# Design review: a minibinder against a Rhodobacterales acetyltransferase

The target was an acetyltransferase (GNAT) domain-containing protein from Rhodobacterales.

Target sequence: MTPTRARLRHMPALLAILWAHTRAPDQTAPAQPIVARPRRADIVLMARIILRRWVWISFDDTGPAGFLARDGARVHALYVHPRAQRRGHGSALLRHAKSAIPTGDWLELWTLQDNAPARAFYAAHGFDVARFGTGMGNDENLPDLHLVWQAKAAA

Starting binder sequence: MLSEERKEEIKFFVKYWAEYGGNIGEYKKDAEEVLGFMFEQLKKENPNMNEEELLEEFFEMFEEYDESAEEAFKEMKEEFKKFLKEQ

Predicted complex (target, then binder):
């Protein structure tokens, strides 16, 4: 399924996806960093990144099933609703992000070092470890991992 | 003249912030920056409108929603005007 650029009317569904990962104790998908900020801050953040045109949505039959936020070469978030995990939405969103990267340029992101599912997911999609970090200044203040993928010329 | 997409975006954010964001202490400035971003987009898309006229059209989007949020809308307008003066 081809990702579609998010619009503000999608905010309730996208926030529900985000909150399923950041506020539920049972997180079974490639997790993005857990943050303790109030829900109102997430509302402002989501609106801001949608208006900046960073956000792409993968839909299923019931609506938004996952989203990816990307600022140029940097993926800031990738979440798939727990109901829709392991159905290709994360892969579709990541492939779409890769298609936007010029040959020879890089796509990059950070994930927590102890997030084994996310690490396995990105490794399966050709990302390599560039650096192990202390996590100073990230939302969780936990050790993170800098992952990179380079766009190669097509044959 | 504002496009229907821009009108829809403004109306949605204003309603959502009025219902859930009106007392966001440390995040109030981020909300004002979102409104400022939308207004700057309008200025770029409507270069022939003077800023006062454009601001009036912008604030009309605050008024097309349910009157139950009227006090929150008044607060948002006043805070946004202060934000613009600080720019």
């Amino acid at each position: 399924m081809t990702p579609t650029r998010a619009r503000l009317r999608h905010m309730p569904a996208l926030l529900a996806i985000l909150w399923a990962h950041t506020r539920a104790p049972d997180q079974t998908a490639p997790a993005q960093p857990i943050v303790a900020r109030p829900r109102r801050a997430d509302i402002v953040l989501m609106a801001r990144i949608i208006l900046r045109r960073w956000v792409w949505i993968s839909f299923d039959d019931t609506g938004p099933a996952g989203f990816l936020a990307r600022d140029g070469a940097r993926v800031h978030a990738l979440y798939v609703h727990p109901r829709a995990q392991r159905r290709g939405h994360g892969s579709a969103l990541l492939r779409h992000a890769k298609s936007a990267i010029p040959t020879g340029d890089w796509l990059e992101l950070w994930t927590l070092q102890d997030n084994a599912p996310a690490r396995a997911f990105y490794a399966a999609h050709g990302f390599d470890v560039a650096r192990f970090g202390t996590g100073m200044g990230n939302d969780e203040n936990l050790p993170d991992l800098h992952l990179v993928w380079q766009a190669k010329a097509a044959a | 003249m504002l496009s229907e997409e821009r009108k829809e975006e403004i109306k949605f954010f204003v309603k959502y912030w009025a219902e859930y964001g009106g007392n966001i202490g440390e995040y109030k400035k981020d909300a004002e920056e979102v409104l400022g971003f939308m207004f700057e987009q309008l200025k770029k898309e409507n270069p022939n409108m003077n800023e006062e006229e454009l601001l009036e059209e912008f604030f009309e989007m605050f008024e097309e929603y349910d009157e139950s949020a009227e006090e929150a809308f008044k607060e948002m307008k006043e805070e946004f005007k202060k934000f613009l003066k600080e720019q």

All structures and binding effects described here were predicted by computer, and none was measured.

## 1. Position 34

Changing V to W at position 34, in the binder's second helix, gave a binder likely looser than the baseline, which was then the starting design. Neither version could be placed reliably on the target, so no contact explained why the bulky indole fared worse than the compact valine. V34 stayed.

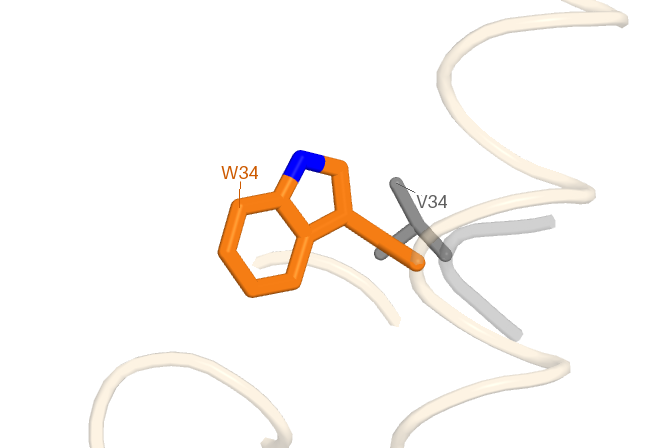
V to W at position 34, with the old binder laid onto the new pose, the old side chain gray and the new one orange; target residues, blue in the close-ups, are too distant to be drawn here. These views use one predicted model apiece and draw its polar contacts as dashes; a bond that most other predictions lack is treated as absent in the text.

## 2. Position 16

With Y changed to Q at position 16, in the first helix, predicted affinity slipped. The change traded an aromatic ring for a polar amide, which offers less surface for hydrophobic packing. With the binding mode uncertain before and after, this could not be tied to any target residue. The baseline kept Y16.

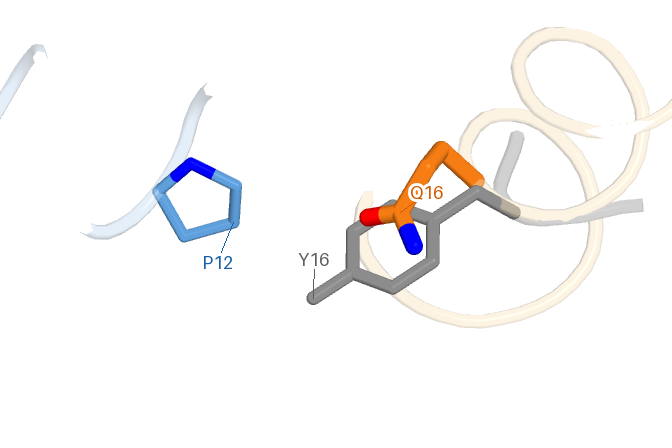
Y to Q at position 16 near target P12, with the old binder laid onto the new pose.

## 3. Position 12

After a change of F to K at position 12, also in the first helix, the interface was likely worse than the baseline's. Lysine put a flexible, positively charged side chain where a hydrophobic ring had been. Neither model settled on the target, leaving the cause open, and the change was dropped.

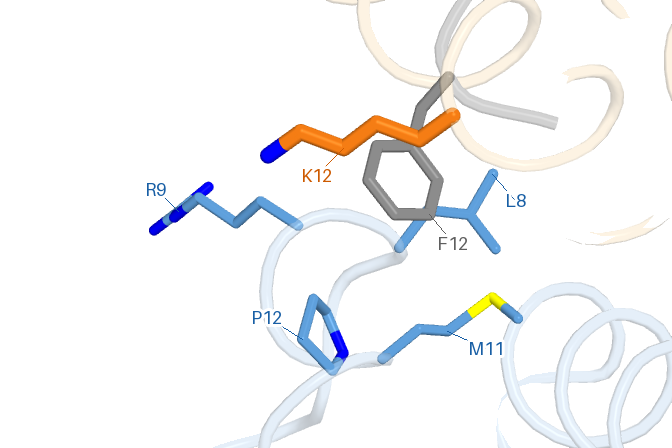
F to K at position 12, with target L8, R9, M11 and P12.

## 4. Position 9

Set against a variant with E changed to Q at position 9, the baseline had the advantage in predicted binding. The change removed a negative charge from the first helix while keeping nearly the same shape. The charge may therefore have mattered, but there was no trustworthy pose to reveal a partner for it. E9 was retained.

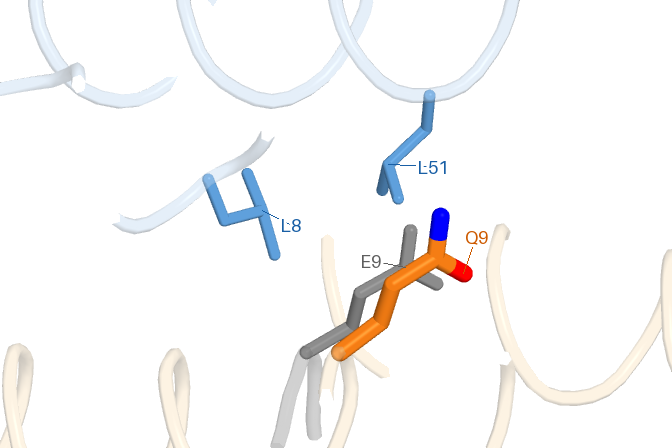
E to Q at position 9, with target L8 and L51.

## 5. Positions 8 and 37

When E was changed to T at position 8 and F to Y at position 37, binding was likely to be poorer. The first change removed an acid from the first helix, and the second added a hydroxyl to a ring in the second helix. Placement remained uncertain and the two effects could not be separated. Both changes were discarded.

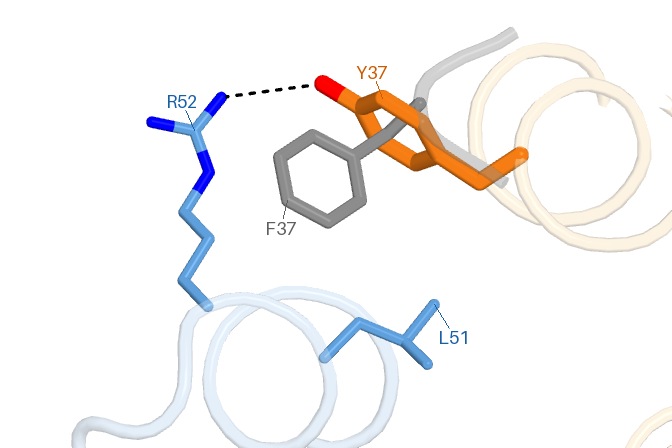
F to Y at position 37, with target L51 and R52.

## 6. Positions 12 and 37

Changing F to V at position 12 and F to D at position 37 was expected to strengthen the complex. For the first time, the binder took up a well-defined position. Its V12 rested against target M11 and P12, while its D37 only grazed target L51.

A small hydrophobic residue plausibly fitted the methionine and proline surface better than the original ring or the lysine of step 3. Aspartate also added negative charge to a binder facing an arginine-rich site, although it formed no salt bridge. Neither change was tried alone, so the credit belonged to the pair. This variant became the baseline.

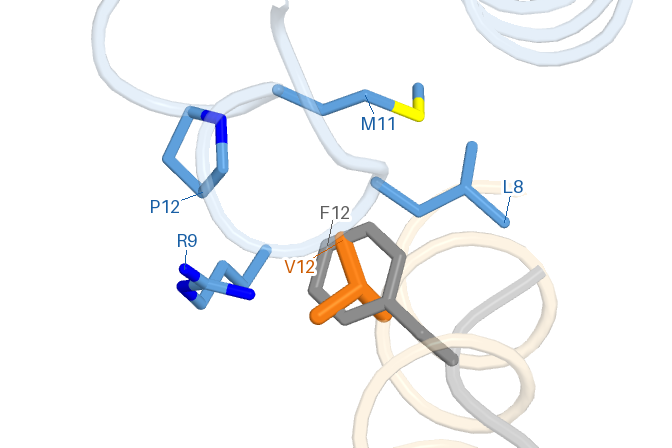
F to V at position 12, with target L8, R9, M11 and P12.

## 7. Positions 13 and 23

Changing F to L at position 13 and N to Y at position 23 gave a binder likely far looser than the baseline. Binder F13, in the first helix, had lain against target I43 and A47. Binder N23, in the loop between the first two helices, had shared a backbone hydrogen bond with target R40.

The variant could no longer be placed reliably. Leucine may have underfilled the hydrophobic patch, or tyrosine may have disturbed the loop, but this step could not distinguish the two. Neither change was kept.

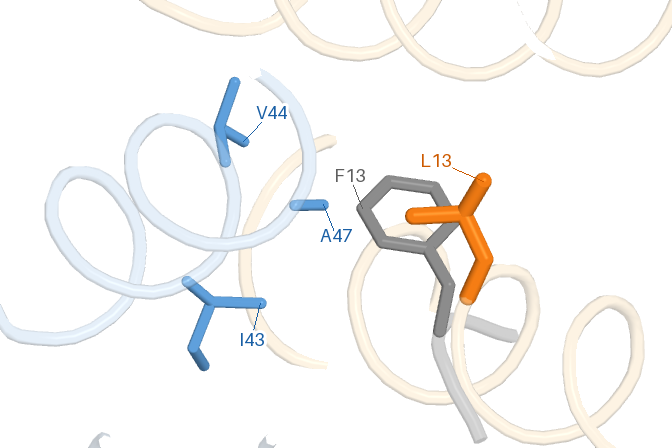
F to L at position 13 near target I43, V44 and A47, with the variant laid onto the earlier design's pose.

## 8. Positions 6 and 34

With R changed to S at position 6 and V to A at position 34, predicted affinity fell sharply. Binder R6, in the first helix, had sat close to the like charge of target R7, and binder V34 had leaned against target R48. The variant had no dependable binding mode.

Removing a repulsion would ordinarily help, which cast suspicion on the packing surface lost with alanine. That remained an inference, since the changes came together. The baseline kept both residues.

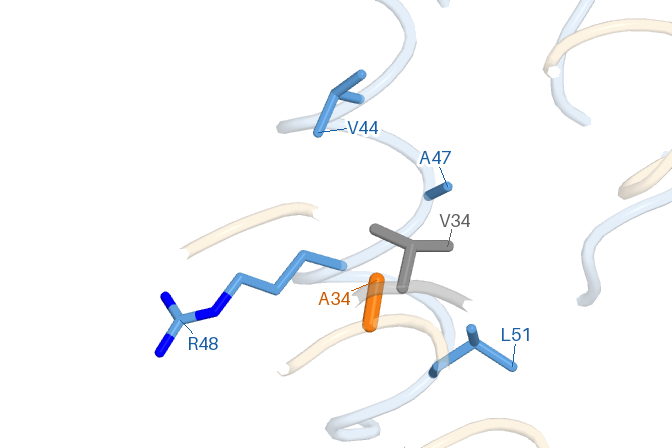
V to A at position 34, with target V44, A47, R48 and L51.

## 9. Position 23

After a change of N to Q at position 23, the interface was likely much worse than the baseline's. Glutamine kept the amide and added just one methylene, yet the defined pose was lost, and with it any evidence of the hydrogen bond to target R40.

Asparagine tolerates turn conformations that most residues disfavor, so it may have supported the shape of this loop. That reading also fitted the tyrosine of step 7, and meant that the result there could not be blamed on position 13 alone. N23 stayed.

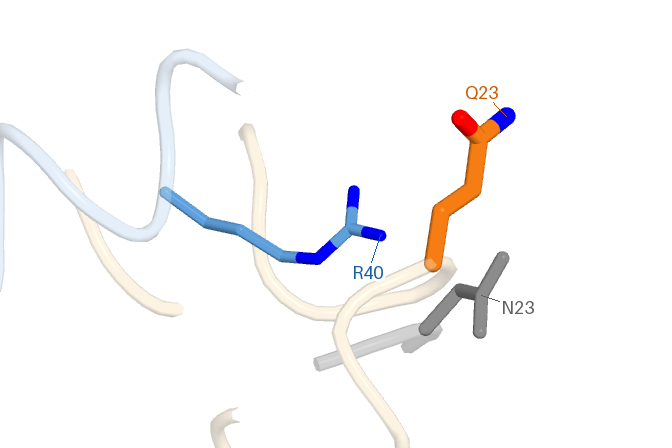
N to Q at position 23, with target R40.

## 10. Position 9

Against a variant with E changed to L at position 9, the baseline held a large advantage in predicted binding. Binder E9 had formed salt bridges with target R7 and R9 while nestling against target R7 and L8. With leucine, the binder's placement became uncertain.

Leucine could offer packing but could not pair with arginine. Together with the glutamine of step 4, this suggested that the negative charge was what counted here. The change was rejected.

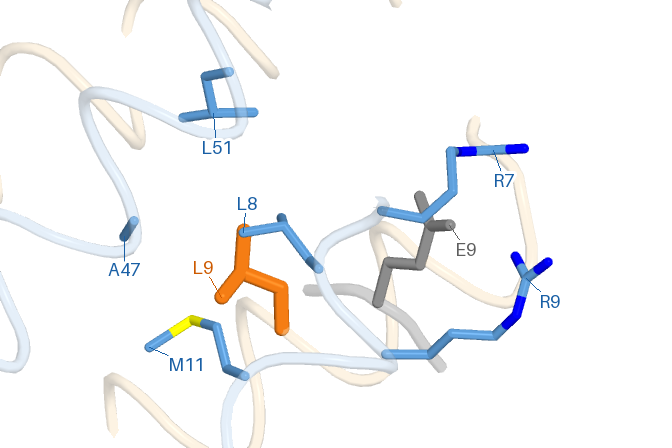
E to L at position 9 near target R7, L8, R9, M11, A47 and L51, with the variant laid onto the earlier design's pose.

## 11. Position 27

When Y was changed to H at position 27, in the second helix, binding was likely to be far poorer. Binder Y27 had covered target P38 and A41, and the histidine variant found no reliable pose. Aromatic faces often stack well on proline, and the smaller, more polar imidazole probably covered this nonpolar spot less well. The baseline kept Y27.

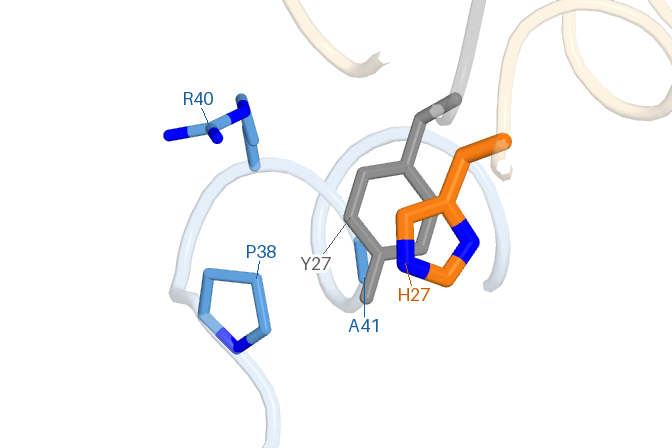
Y to H at position 27, with target P38, R40 and A41.

## 12. Position 24

Changing I to S at position 24, in the loop after the first helix, was expected to strengthen the complex greatly. Isoleucine had only pressed against target R40. Serine kept that contact and added a hydrogen bond to it. Elsewhere, binder W17 gained contact with target R40, and binder Y20 with target W19.

A small hydroxyl-bearing side chain plausibly suited the arginine better than a branched hydrocarbon, and may have let the end of the first helix settle closer. S24 was carried into the new baseline.

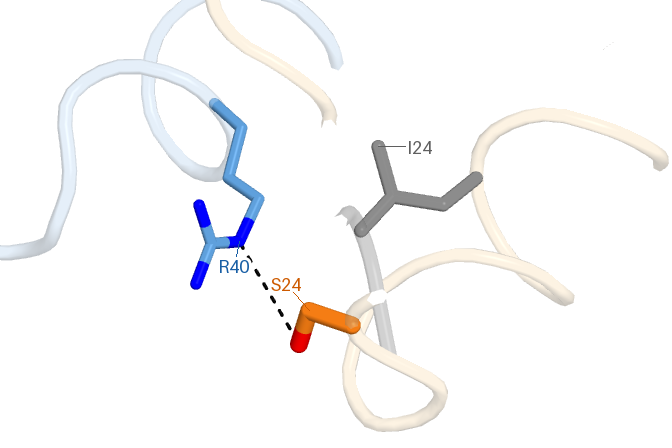
I to S at position 24, with target R40.

## 13. Position 16

Changing Y to L at position 16 gave a binder likely tighter than the baseline. Leucine touched the same target residues as tyrosine had: M11, P12, L15 and I43. Binder E9 picked up packing against target R7, and binder Q41 gained a hydrogen bond to the backbone of target L51, while binder V12 lost touch with target M11.

The patch was entirely nonpolar, so a compact aliphatic side chain probably fitted it better and let the helices shift a little. A preference for hydrophobicity also agreed with the glutamine of step 2, though that was tried in the starting design. L16 joined the baseline.

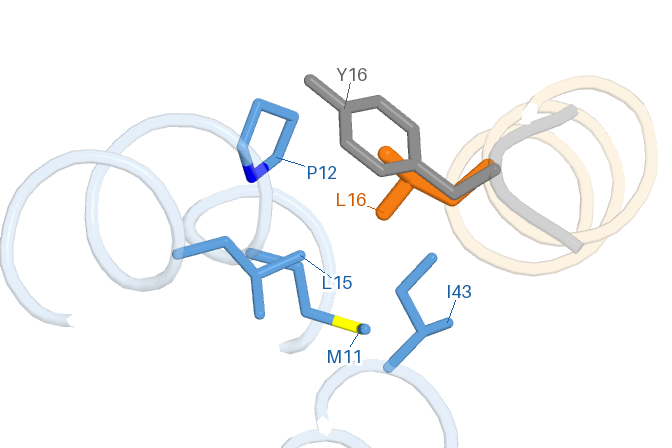
Y to L at position 16, with target M11, P12, L15 and I43.

## 14. Positions 17 and 21

With W changed to L at position 17 and G to M at position 21, predicted affinity dropped steeply. Binder W17, in the first helix, had spanned target R40 and V44, while G21, in the following loop, had merely brushed target R40. The variant lost its defined pose.

Leucine lacked the broad indole face that can lie along an arginine, and methionine may have restricted a loop that relied on glycine's flexibility. Either could have contributed, and both were dropped.

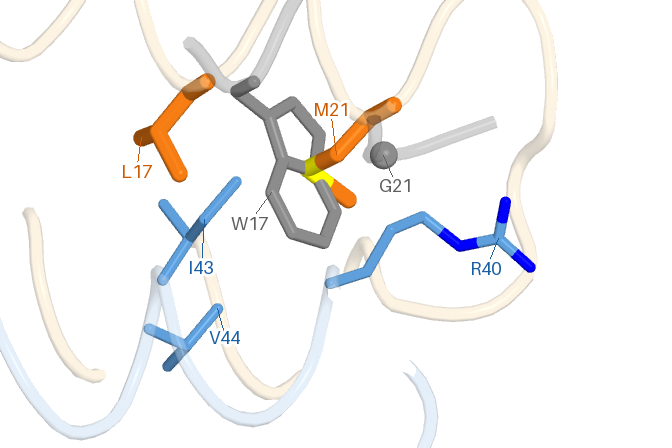
W to L at position 17 and G to M at position 21, with target R40, I43 and V44.

## 15. Positions 21 and 48

After changes of G to M at position 21 and N to G at position 48, the interface was likely worse than the baseline's. Binder M21 made no lasting contact with the target, giving up glycine's slight touch on target R40. Binder position 48, in a later loop, stayed out of steady contact either way. Binder V34 gained contact with target R48.

These contacts did little to explain the decline. The pose did survive with M21, however, which suggested that losing W17 had contributed to the larger fall in step 14. The baseline was unchanged.

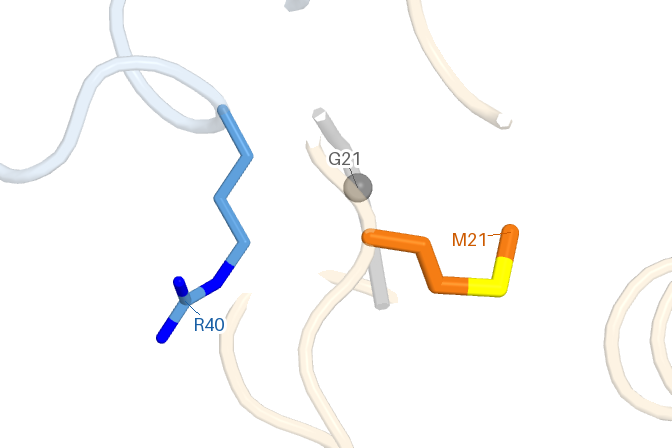
G to M at position 21, with target R40.

## 16. Position 33

Compared with a variant with E changed to P at position 33, the baseline had the advantage in predicted binding. Binder E33 had formed a salt bridge with target R48, which proline could only rest against. Binder D30 also lost its bridge to that arginine, and binder Y27 came away from target P38 and A41.

A new salt bridge from binder D37 and new packing from binder V34, both with target R48, did not make up the difference. Proline removed a charge and probably also distorted the second helix, since it cannot donate a backbone hydrogen bond. E33 stayed.

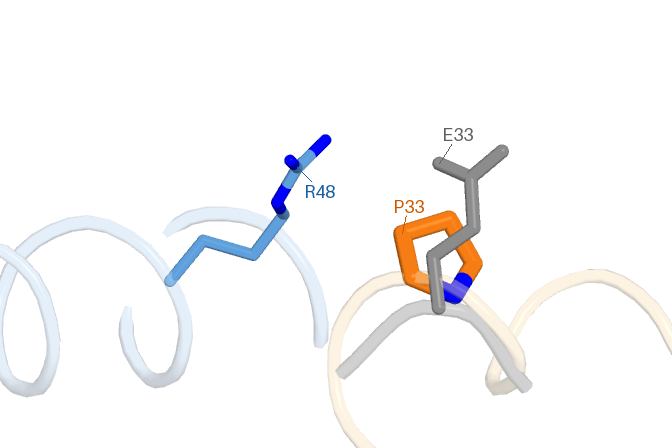
E to P at position 33, with target R48.

## The final design

The best design was the baseline from step 13. It carried F to V at position 12, Y to L at position 16, I to S at position 24 and F to D at position 37. It was predicted to bind far better than the starting design, with a confidently modelled interface.

Final binder sequence: MLSEERKEEIKVFVKLWAEYGGNSGEYKKDAEEVLGDMFEQLKKENPNMNEEELLEEFFEMFEEYDESAEEAFKEMKEEFKKFLKEQ

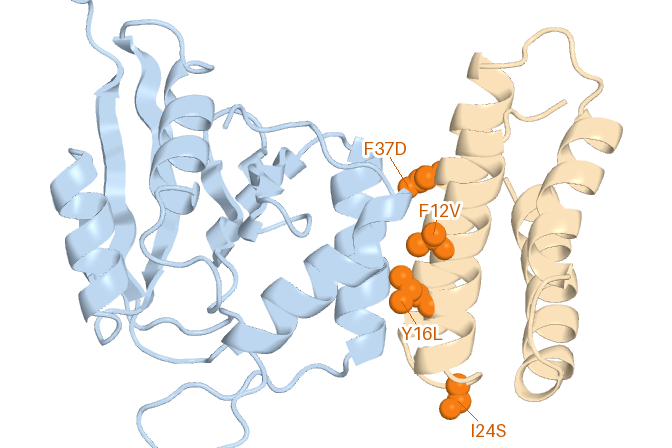
The whole final complex, with the target pale blue, the binder pale orange and the side chains that differ from the start shown as orange spheres.

## What the target wants from a binder

The predictions favored two helices covering a hydrophobic surface bordered by arginines. On the first helix, that meant compact nonpolar residues at binder positions 12 and 16, with V12 against target P12 and L16 against target M11, P12, L15 and I43. Aromatics covered the rest: binder F13 met target M11, I43 and A47, binder W17 met target R40 and V44, and binder Y20 met target W19, R39 and I43.

On the second helix, the favored design had Y27 over target P38, R40 and A41, and a medium-sized hydrophobic V34 against target V44 and A47. Binder M38 reached target L8 and L51, and binder Q41 bonded to the backbone of target L51. Positions 20, 38 and 41 were never varied.

At the edges, the predictions favored acids. Binder E5 paired with target R7 and R9, binder E9 with target R7, and binder D30 and E33 with target R48. Of these, only positions 9 and 33 were varied. Binder R6 remained beside target R7, an apparent repulsion whose removal was never tried alone. In the loop near target R40, the predictions favored N23 and a small polar S24, although neither held a steady target contact in the final model.

The predictions argued against neutralizing position 9, putting lysine at 12 or glutamine at 16, enlarging N23, replacing Y27 with histidine, and placing proline at 33 or tryptophan at 34. Shrinking F13, W17 or V34, or replacing G21, also looked risky, but that evidence came only from paired changes.